Biochemist: The target is a bacterial DUF1963 domain-containing protein.

Target sequence: MIKCNLISKISIFSDSNVIGRIGGNIPEFFLDKLDDIQGYKFYLTVQNPDDGHEYITIVIPERYDDMIDNNIYPNCSVKVITHNFSDESNNDAFTIKHINKAAIVGYDKVESEEFDFITKTEEARLIQSEDYYLDALQKDGYQFFMQIDEDYYPDALLDGDYIFGYGALYLYKKISGGNTIAGFWQYS

Starting minibinder: MTKQQQYKLLFRQFLAIIEAVEDPEERLRLRKKSFYKQKEFFEDVKDVEDEEEIARKREEYLKLL

In silico complex, binder last:
């Protein structure tokens, strides 16, 4: 059997097959839940490839030291919140100003070990192979879900620093289902 | 080489240096240091247009790890 990945890409053009957004304002979902994201900035929201009615929103800590010092489960400071589809709000208080808002398009099935901005695959493609990224996740019954790679930003996306230090974010799910978290992020 | 390609090259060069270090605690220290050096490099060259000057600065930052 040929292994297949699901991938999505950032598109800075008008496009079809929009499944999410990087940058811009928080989804309207959060307007009556702002306390849940205090101290965070909005990174992206994207359709769950396993459940077309669910969206996955990722927020990152505003305090830089919190983010870099706490990058590994169970102390990963990147927060994942799932919800139904939600339009972009007019609230710009949580916006990362140096990300030029863009659509996320996909998911596309690829029959190779092809990776792109978001890749759902069976095995994570790690930047660092250190065991300590995985230990607590495996002990607590989390399974690799998908990864988000900064290598695939279009040139015009950022007017400032990389979010994960030209790195990657690795999302995990409980084997029992339902609970998606940030497992860890790695920087180059 | 474009500015964006220079950013990516510096990050990959830092990674190669750090992954050659055998002591895990020293690797972690260097990863944190490299993250701050990447931020400094970005700020240092964000308004520079001369690709040769950006490359020269990348070489300088590589030595600062």
């Amino acid at each position: 059997m040929i292994k297949c990945n699901l991938i999505s890409k950032i598109s800075i053009f008008s496009d079809s097959n929009v499944i999410g957004r990087i940058g811009g304002n928080i989804p309207e979902f959060f307007l009556d839940k702002l306390d849940d994201i205090q101290g965070y900035k909005f990174y992206l929201t994207v359709q769950n490839p396993d459940d077309g009615h669910e969206y996955i929103t990722i927020v990152i800590p505003e305090r830089y030291d919190d983010m870099i010092d706490n990058n590994i489960y169970p102390n990963c400071s990147v927060k994942v919140i799932t919800h139904n589809f939600s339009d972009e709000s007019n609230n710009d208080a949580f916006t990362i100003k140096h990300i030029n808002k863009a659509a996320i398009v996909g998911y596309d099935k690829v029959e190779s070990e092809e990776f792109d901005f978001i890749t759902k695959t069976e095995e994570a493609r790690l930047i660092q192979s250190e065991d300590y990224y995985l230990d607590a996740l495996q002990k607590d019954g989390y399974q690799f879900f998908m990864q988000i790679d900064e290598d695939y930003y279009p040139d015009a996306l950022l007017d400032g620093d990389y979010i994960f230090g030209y790195g990657a974010l690795y999302l995990y799910k409980k084997i029992s289902g339902g609970n998606t978290i940030a497992g860890f992020w790695q920087y180059s | 080489m474009t500015k964006q390609q220079q950013y990516k090259l510096l990050f990959r060069q830092f990674l190669a240096i750090i992954e050659a270090v055998e002591d895990p605690e020293e690797r972690l220290r260097l990863r944190k240091k490299s993250f701050y050096k990447q931020k400094e490099f970005f700020e240092d060259v964000k308004d520079v247009e001369d690709e040769e000057e950006i490359a020269r600065k990348r070489e300088e930052y590589l030595k600062l790890l």

Structural biologist: All structures and binding outcomes here are predicted from modeled complexes, not measured.

Biochemist: Binder R27 forms a salt bridge with target E130. Binder K39 forms one with target D161, lies against Y64 and hydrogen-bonds to the Y162 backbone. True or false: R27N/K39F would boost affinity.

Structural biologist: False; predicted affinity goes down, and no reliable binding pose emerges. Removing two positive charges that face acidic residues may be the cause.

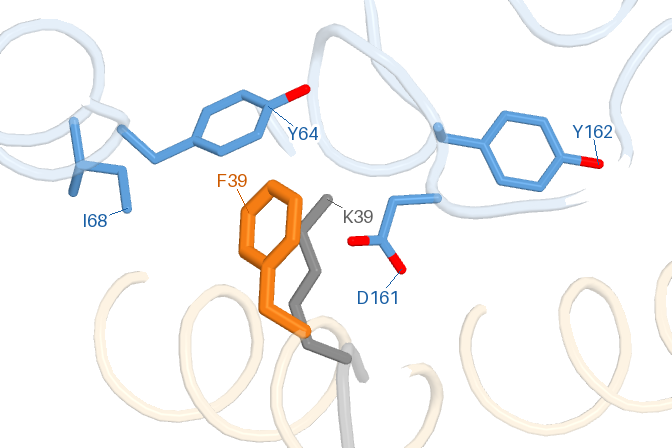
K39F near target Y64, D161 and Y162, with the old side chain gray, the new one orange and target residues blue. Here and below, any dashes link polar atoms that lie close in one sampled model; only those that persist from model to model count as bonds in the text.

Biochemist: What would you expect from R27V/K32N? Binder R27 and K32 pair with target E130 and D69, respectively.

Structural biologist: Expect weaker binding, likely. The model again cannot place the binder confidently. Neither replacement can form a salt bridge, though either could be responsible.

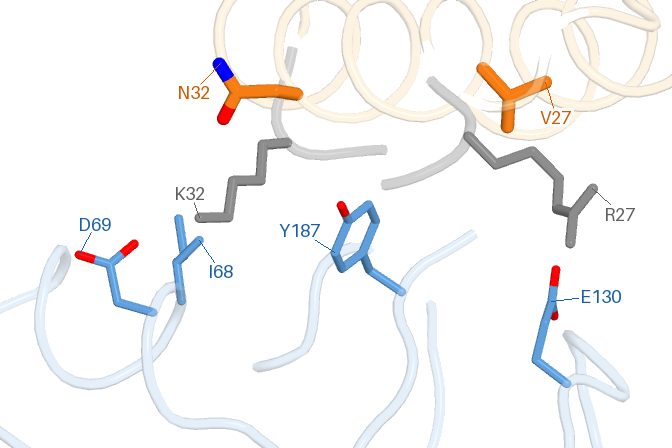
R27V/K32N near target D69 and E130.

Biochemist: Binder Y7 grazes target Y162, while F11 rests on target Y162, G165, Y166 and S188. Does the Y7R/F11H variant lose affinity?

Structural biologist: Yes, a loss is predicted. Without a dependable pose, I can only suggest that this aromatic patch tolerates the more polar pair poorly.

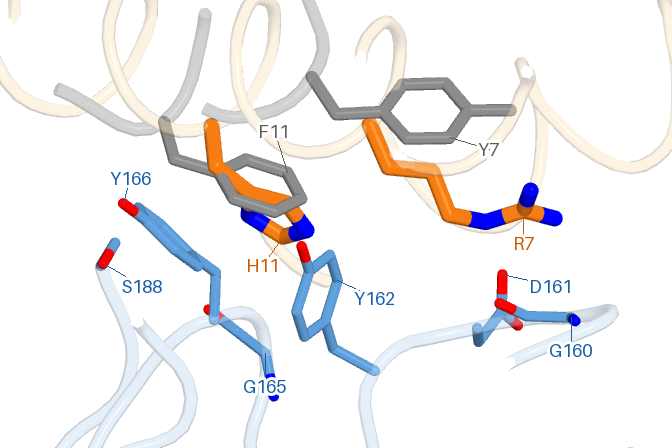
Y7R/F11H near target Y162, G165 and Y166.

Biochemist: Binder L15 touches target I127 and S188, and F35 sits against target Y64, I68, G165, W185 and Y187. If we make L15H/F35Y, do we lose affinity?

Structural biologist: No, we gain it in the prediction, and this becomes the baseline. Y35 keeps that packing and hydrogen-bonds to the target's I163 backbone, while H15 bonds to its S188 backbone. Binder Y36 loses a bond to target D65, but the new bonds plausibly outweigh that.

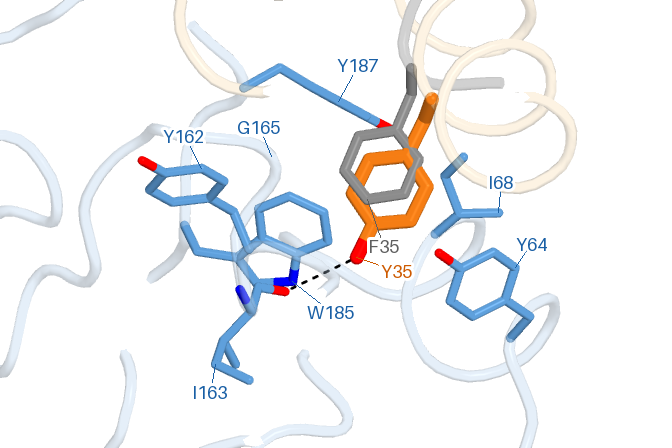
F35Y among target I68, I163, W185 and Y187.

Biochemist: Binder Y36 lies on target Y64 and I68, and F42 on target G160. True or false: Y36I/F42W would raise affinity.

Structural biologist: True, computed affinity goes up, and both mutations join the baseline. I36 keeps the same hydrophobic partners, and W42 extends to target D159. The broader ring may cover that loop better, but either mutation could supply the gain.

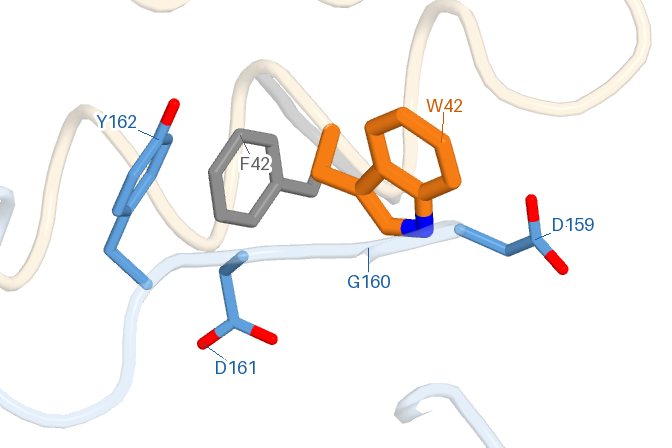
F42W beside target D159, G160 and D161.

Biochemist: What would you expect from Y35F/W42F? Binder Y35 has its bond to the target's I163 backbone, and W42 covers target D159 and G160.

Structural biologist: Expect weaker binding, likely. F35 keeps the packing but lacks the hydroxyl for that bond, and F42 shifts from target D159 toward D161. Both losses could matter.

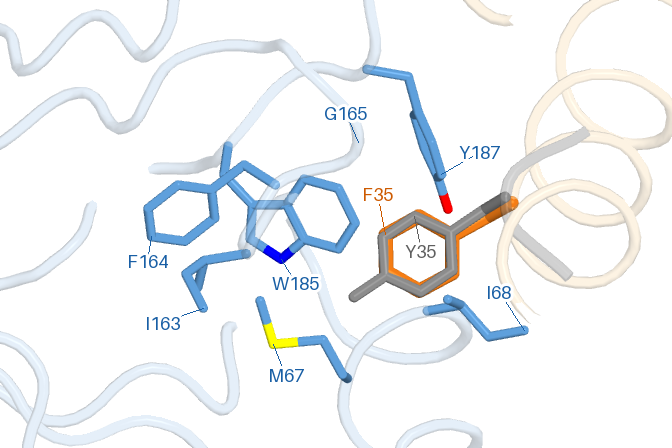
Y35F near target I163, F164 and W185.

Biochemist: Binder H15 bonds to the target's S188 backbone, and I36 contacts target Y64 and I68. Does H15N/I36M lose affinity?

Structural biologist: Yes, the predicted loss is large. N15 still touches S188 without the bond, M36 keeps the same partners, and binder R31 loses its salt bridge to target E130. Those polar losses may contribute, though they don't clearly explain so steep a drop.

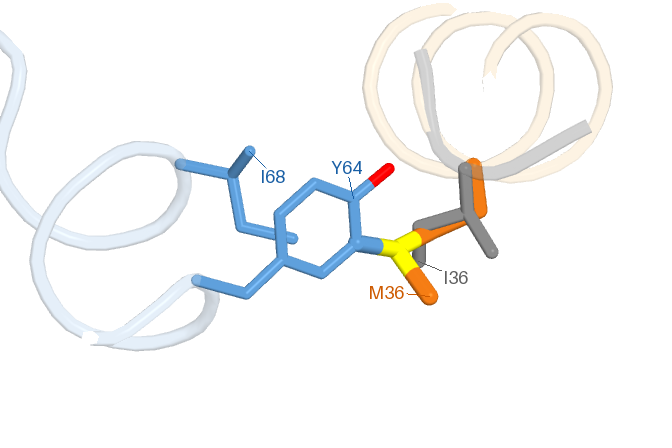
I36M beside target Y64 and I68.

Biochemist: Binder R31 pairs with target E130 and leans on Q128 and Y187, while binder W42 covers target D159 and G160. If we make R31Y/W42K, do we lose affinity?

Structural biologist: Yes, modeled affinity falls sharply. Y31 keeps the packing and adds target S188, but has no salt bridge, and K42 touches only target D161. Binder H15 and Y35 also lose their bonds to the target backbone, suggesting a disturbance across the interface.

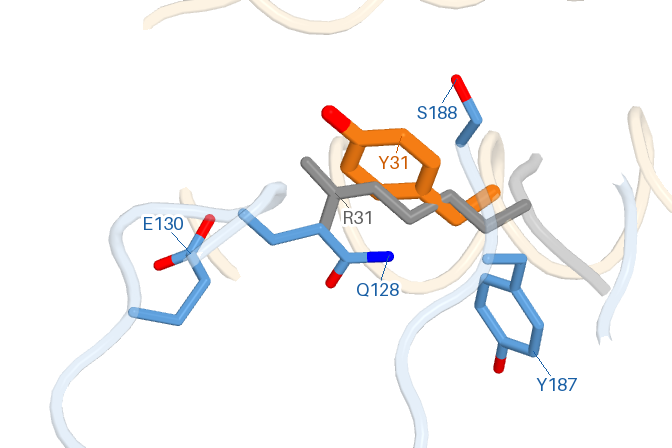
R31Y near target Q128, E130 and Y187.

Biochemist: Binder K8 rests on target Y166, and F11 on target Y162, G165 and Y166. True or false: K8E/F11V would boost affinity.

Structural biologist: False; predicted affinity goes down. E8 moves to target Y162, and V11 touches only Y166. A negative charge near target D155 may be unwelcome, but I can't separate that from valine's effect.

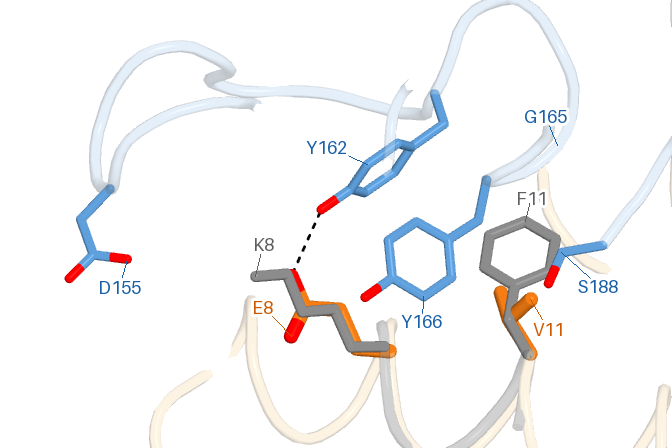
K8E/F11V near target D155, Y162 and Y166.

Biochemist: What would you expect from F11A alone, replacing the ring that meets target Y162, G165 and Y166?

Structural biologist: Expect stronger binding, probably, so A11 enters the baseline. It touches only target Y166, and binder H15 loses its hydrogen bond. However, binder Q38 now bonds to target S188, and binder K32 reaches target Y187. A small side chain may let the helices settle more favorably.

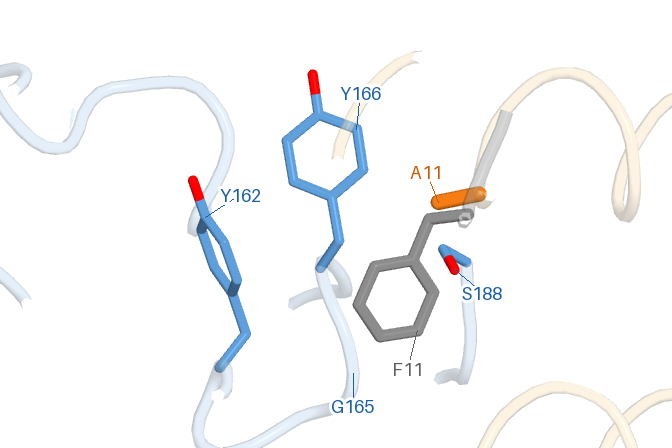
F11A near target Y162, G165 and Y166.

Biochemist: Binder Y7 now lies against target D161 and Y162 and bonds to the Y162 backbone. Binder A11 touches target Y166. Does Y7Q/A11G lose affinity?

Structural biologist: Yes, affinity is predicted to drop. Q7 keeps only the Y162 packing, and G11 hardly reaches the target. Binder K8 gains a salt bridge to target D151, and binder Q38 a bond to the target's G165 backbone, apparently without compensating. Glycine may also destabilize the helix.

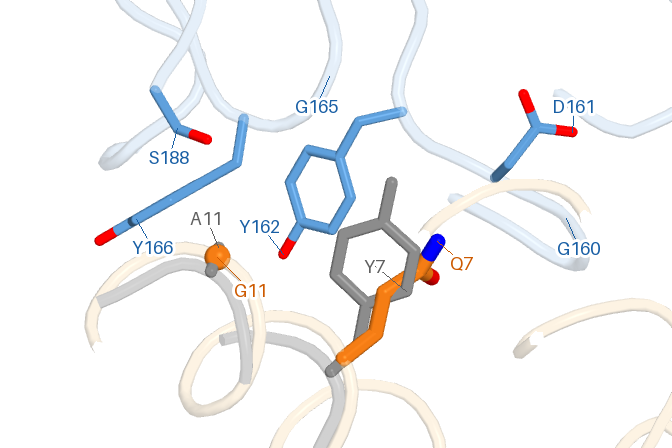
Y7Q/A11G near target D161, Y162 and Y166.

Biochemist: Binder Q5 and the loop residue E22 have no lasting target contact. If we make Q5E/E22P, do we lose affinity?

Structural biologist: No, computed affinity is kept, and the baseline stays. Neither replacement engages the target, which probably explains the tolerance.

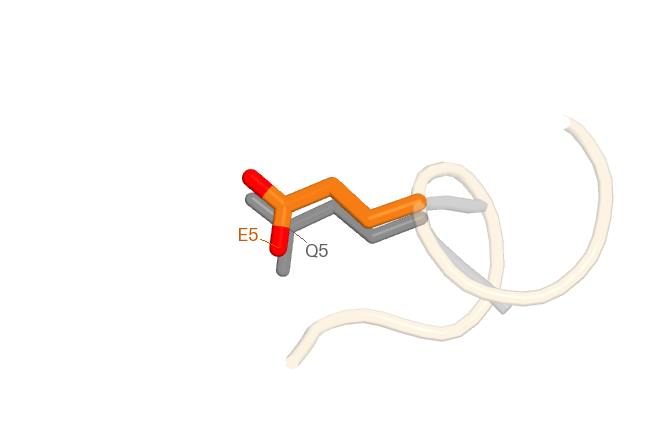
Q5E, with no target residue close enough to draw.

Biochemist: Binder W42 now spans target D159, G160 and D161. True or false: W42Q would improve affinity.

Structural biologist: False; modeled affinity goes down. Q42 hydrogen-bonds to the target backbone at D161 and Y162 but leaves D159 and G160. This single mutation suggests that broad coverage of the loop is worth more than those bonds.

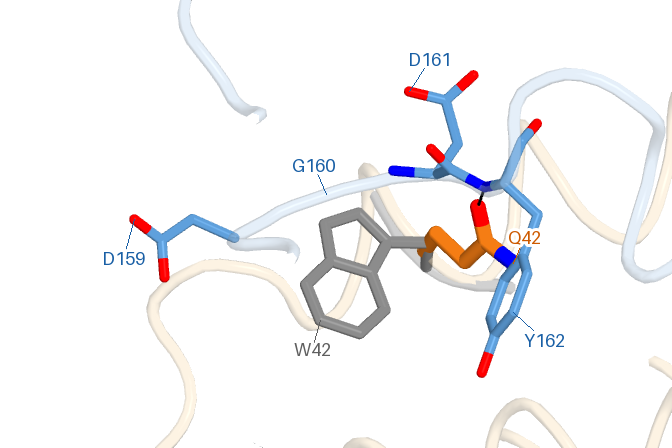
W42Q beside target D159 through Y162.

Biochemist: Binder L28 only brushes target Y132 and Y187. What would you expect from L28I?

Structural biologist: Expect roughly unchanged binding. I28 settles on Y132 and binder H15 regains its bond, but binder K32 loses contact with target I68 and Y187. These shifts may cancel, and L28 stays.

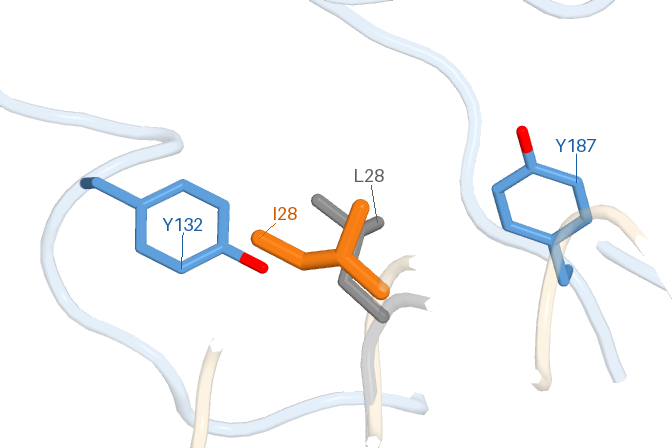
L28I near target Y132 and Y187.

Biochemist: Does Q5E/L28I lose affinity? Binder Q5 has no steady partner, and L28 skims target Y132 and Y187.

Structural biologist: No, predicted affinity is preserved. E5 stays unengaged and I28 meets Y132. Binder H15 picks up target I127 while binder K32 leaves target Y187, seemingly an even trade. The baseline stands.

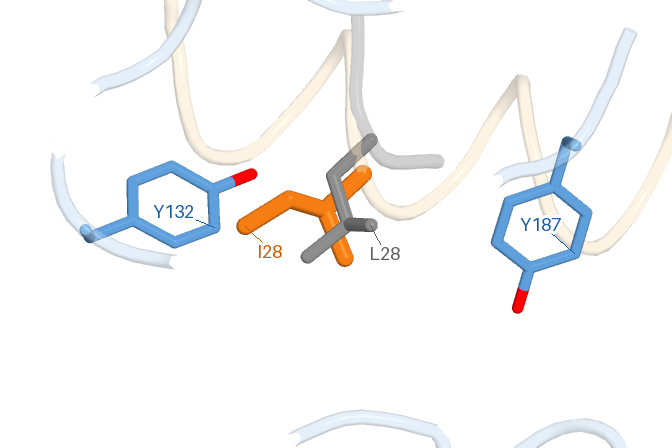
L28I from Q5E/L28I, near target Y132 and Y187.

Biochemist: Binder K37 also lacks a steady partner, and L28 has just those light contacts. If we make L28I/K37L, do we lose affinity?

Structural biologist: No, the model keeps it about level, so neither is adopted. I28 again meets target Y132 as binder K32 leaves target Y187. L37 finds nothing to pack against on the target, so its hydrophobicity presumably adds little.

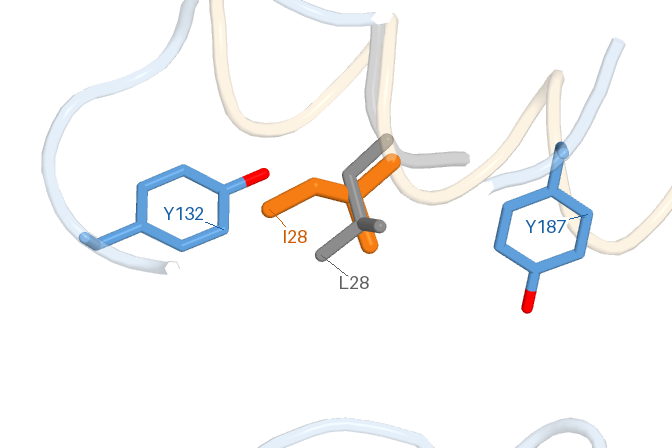
L28I from L28I/K37L, near target Y132 and Y187.

Biochemist: Binder R27 still forms its salt bridge with target E130. True or false: R27K would boost affinity.

Structural biologist: False; predicted affinity stays level, and R27 remains. K27 scarcely reaches E130, so this bridge seems dispensable, perhaps because lysine keeps the charge and binder R31 also pairs with E130.

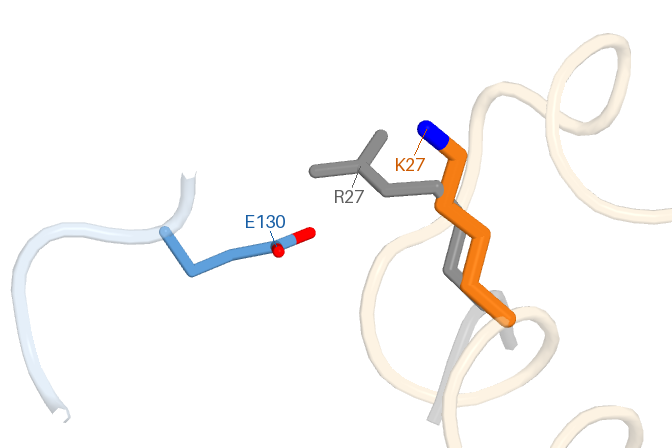
R27K near target E130.

Biochemist: What would you expect from A11T/Y35H? Binder A11 touches target Y166. Binder Y35 nestles among target I68, F164, G165, W185 and Y187, bonding to the I163 backbone.

Structural biologist: Expect much weaker binding, with no trustworthy pose. Histidine may be too short and polar for that pocket, and branched threonine may crowd position 11, but the pair cannot distinguish these causes.

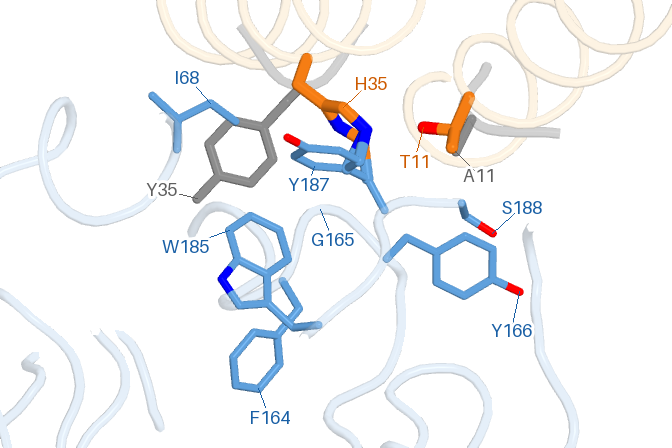
A11T/Y35H near target I68, Y166, W185 and Y187.

Biochemist: Which design is best overall?

Structural biologist: The one carrying F11A/L15H/F35Y/Y36I/F42W. Its interface is modeled confidently, and it is predicted to bind far better than the start.

Final sequence: MTKQQQYKLLARQFHAIIEAVEDPEERLRLRKKSYIKQKEFWEDVKDVEDEEEIARKREEYLKLL

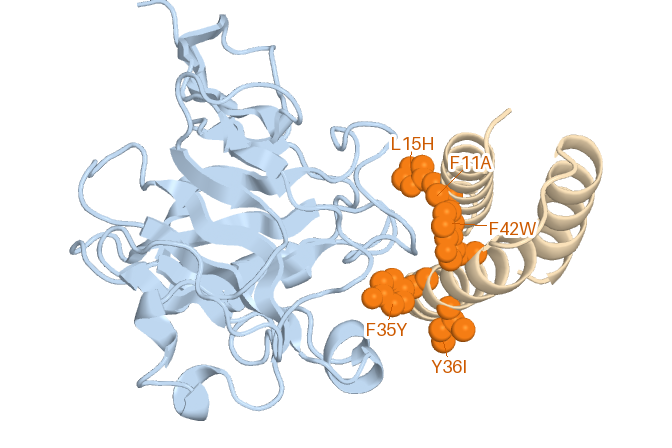
The final complex, with the target pale blue, the binder pale orange and side chains that differ from the start as orange spheres.

Biochemist: What does this target want from a binder?

Structural biologist: The predictions favor a tyrosine at binder position 35, filling the hydrophobic pocket and bonding to the target's I163 backbone, with isoleucine at 36 against target Y64 and I68. They favor histidine at 15 beside target S188, and tyrosine at 7 against target Y162. All those preferences come from paired mutations. Single mutations give firmer support for alanine over phenylalanine at 11 and tryptophan over glutamine at 42.

Around that core, the models favor positive side chains facing the target's acids: binder R12 to D151, R27 and R31 to E130, K32 to D69 and K39 to D161. Lysine also serves at 27, and the changes tried at 5, 22, 28 and 37 make little difference. The predictions argue against stripping those positive charges, placing an acid at 8, putting glycine or anything larger than alanine at 11, or shrinking the aromatic residues at 7, 35 and 42.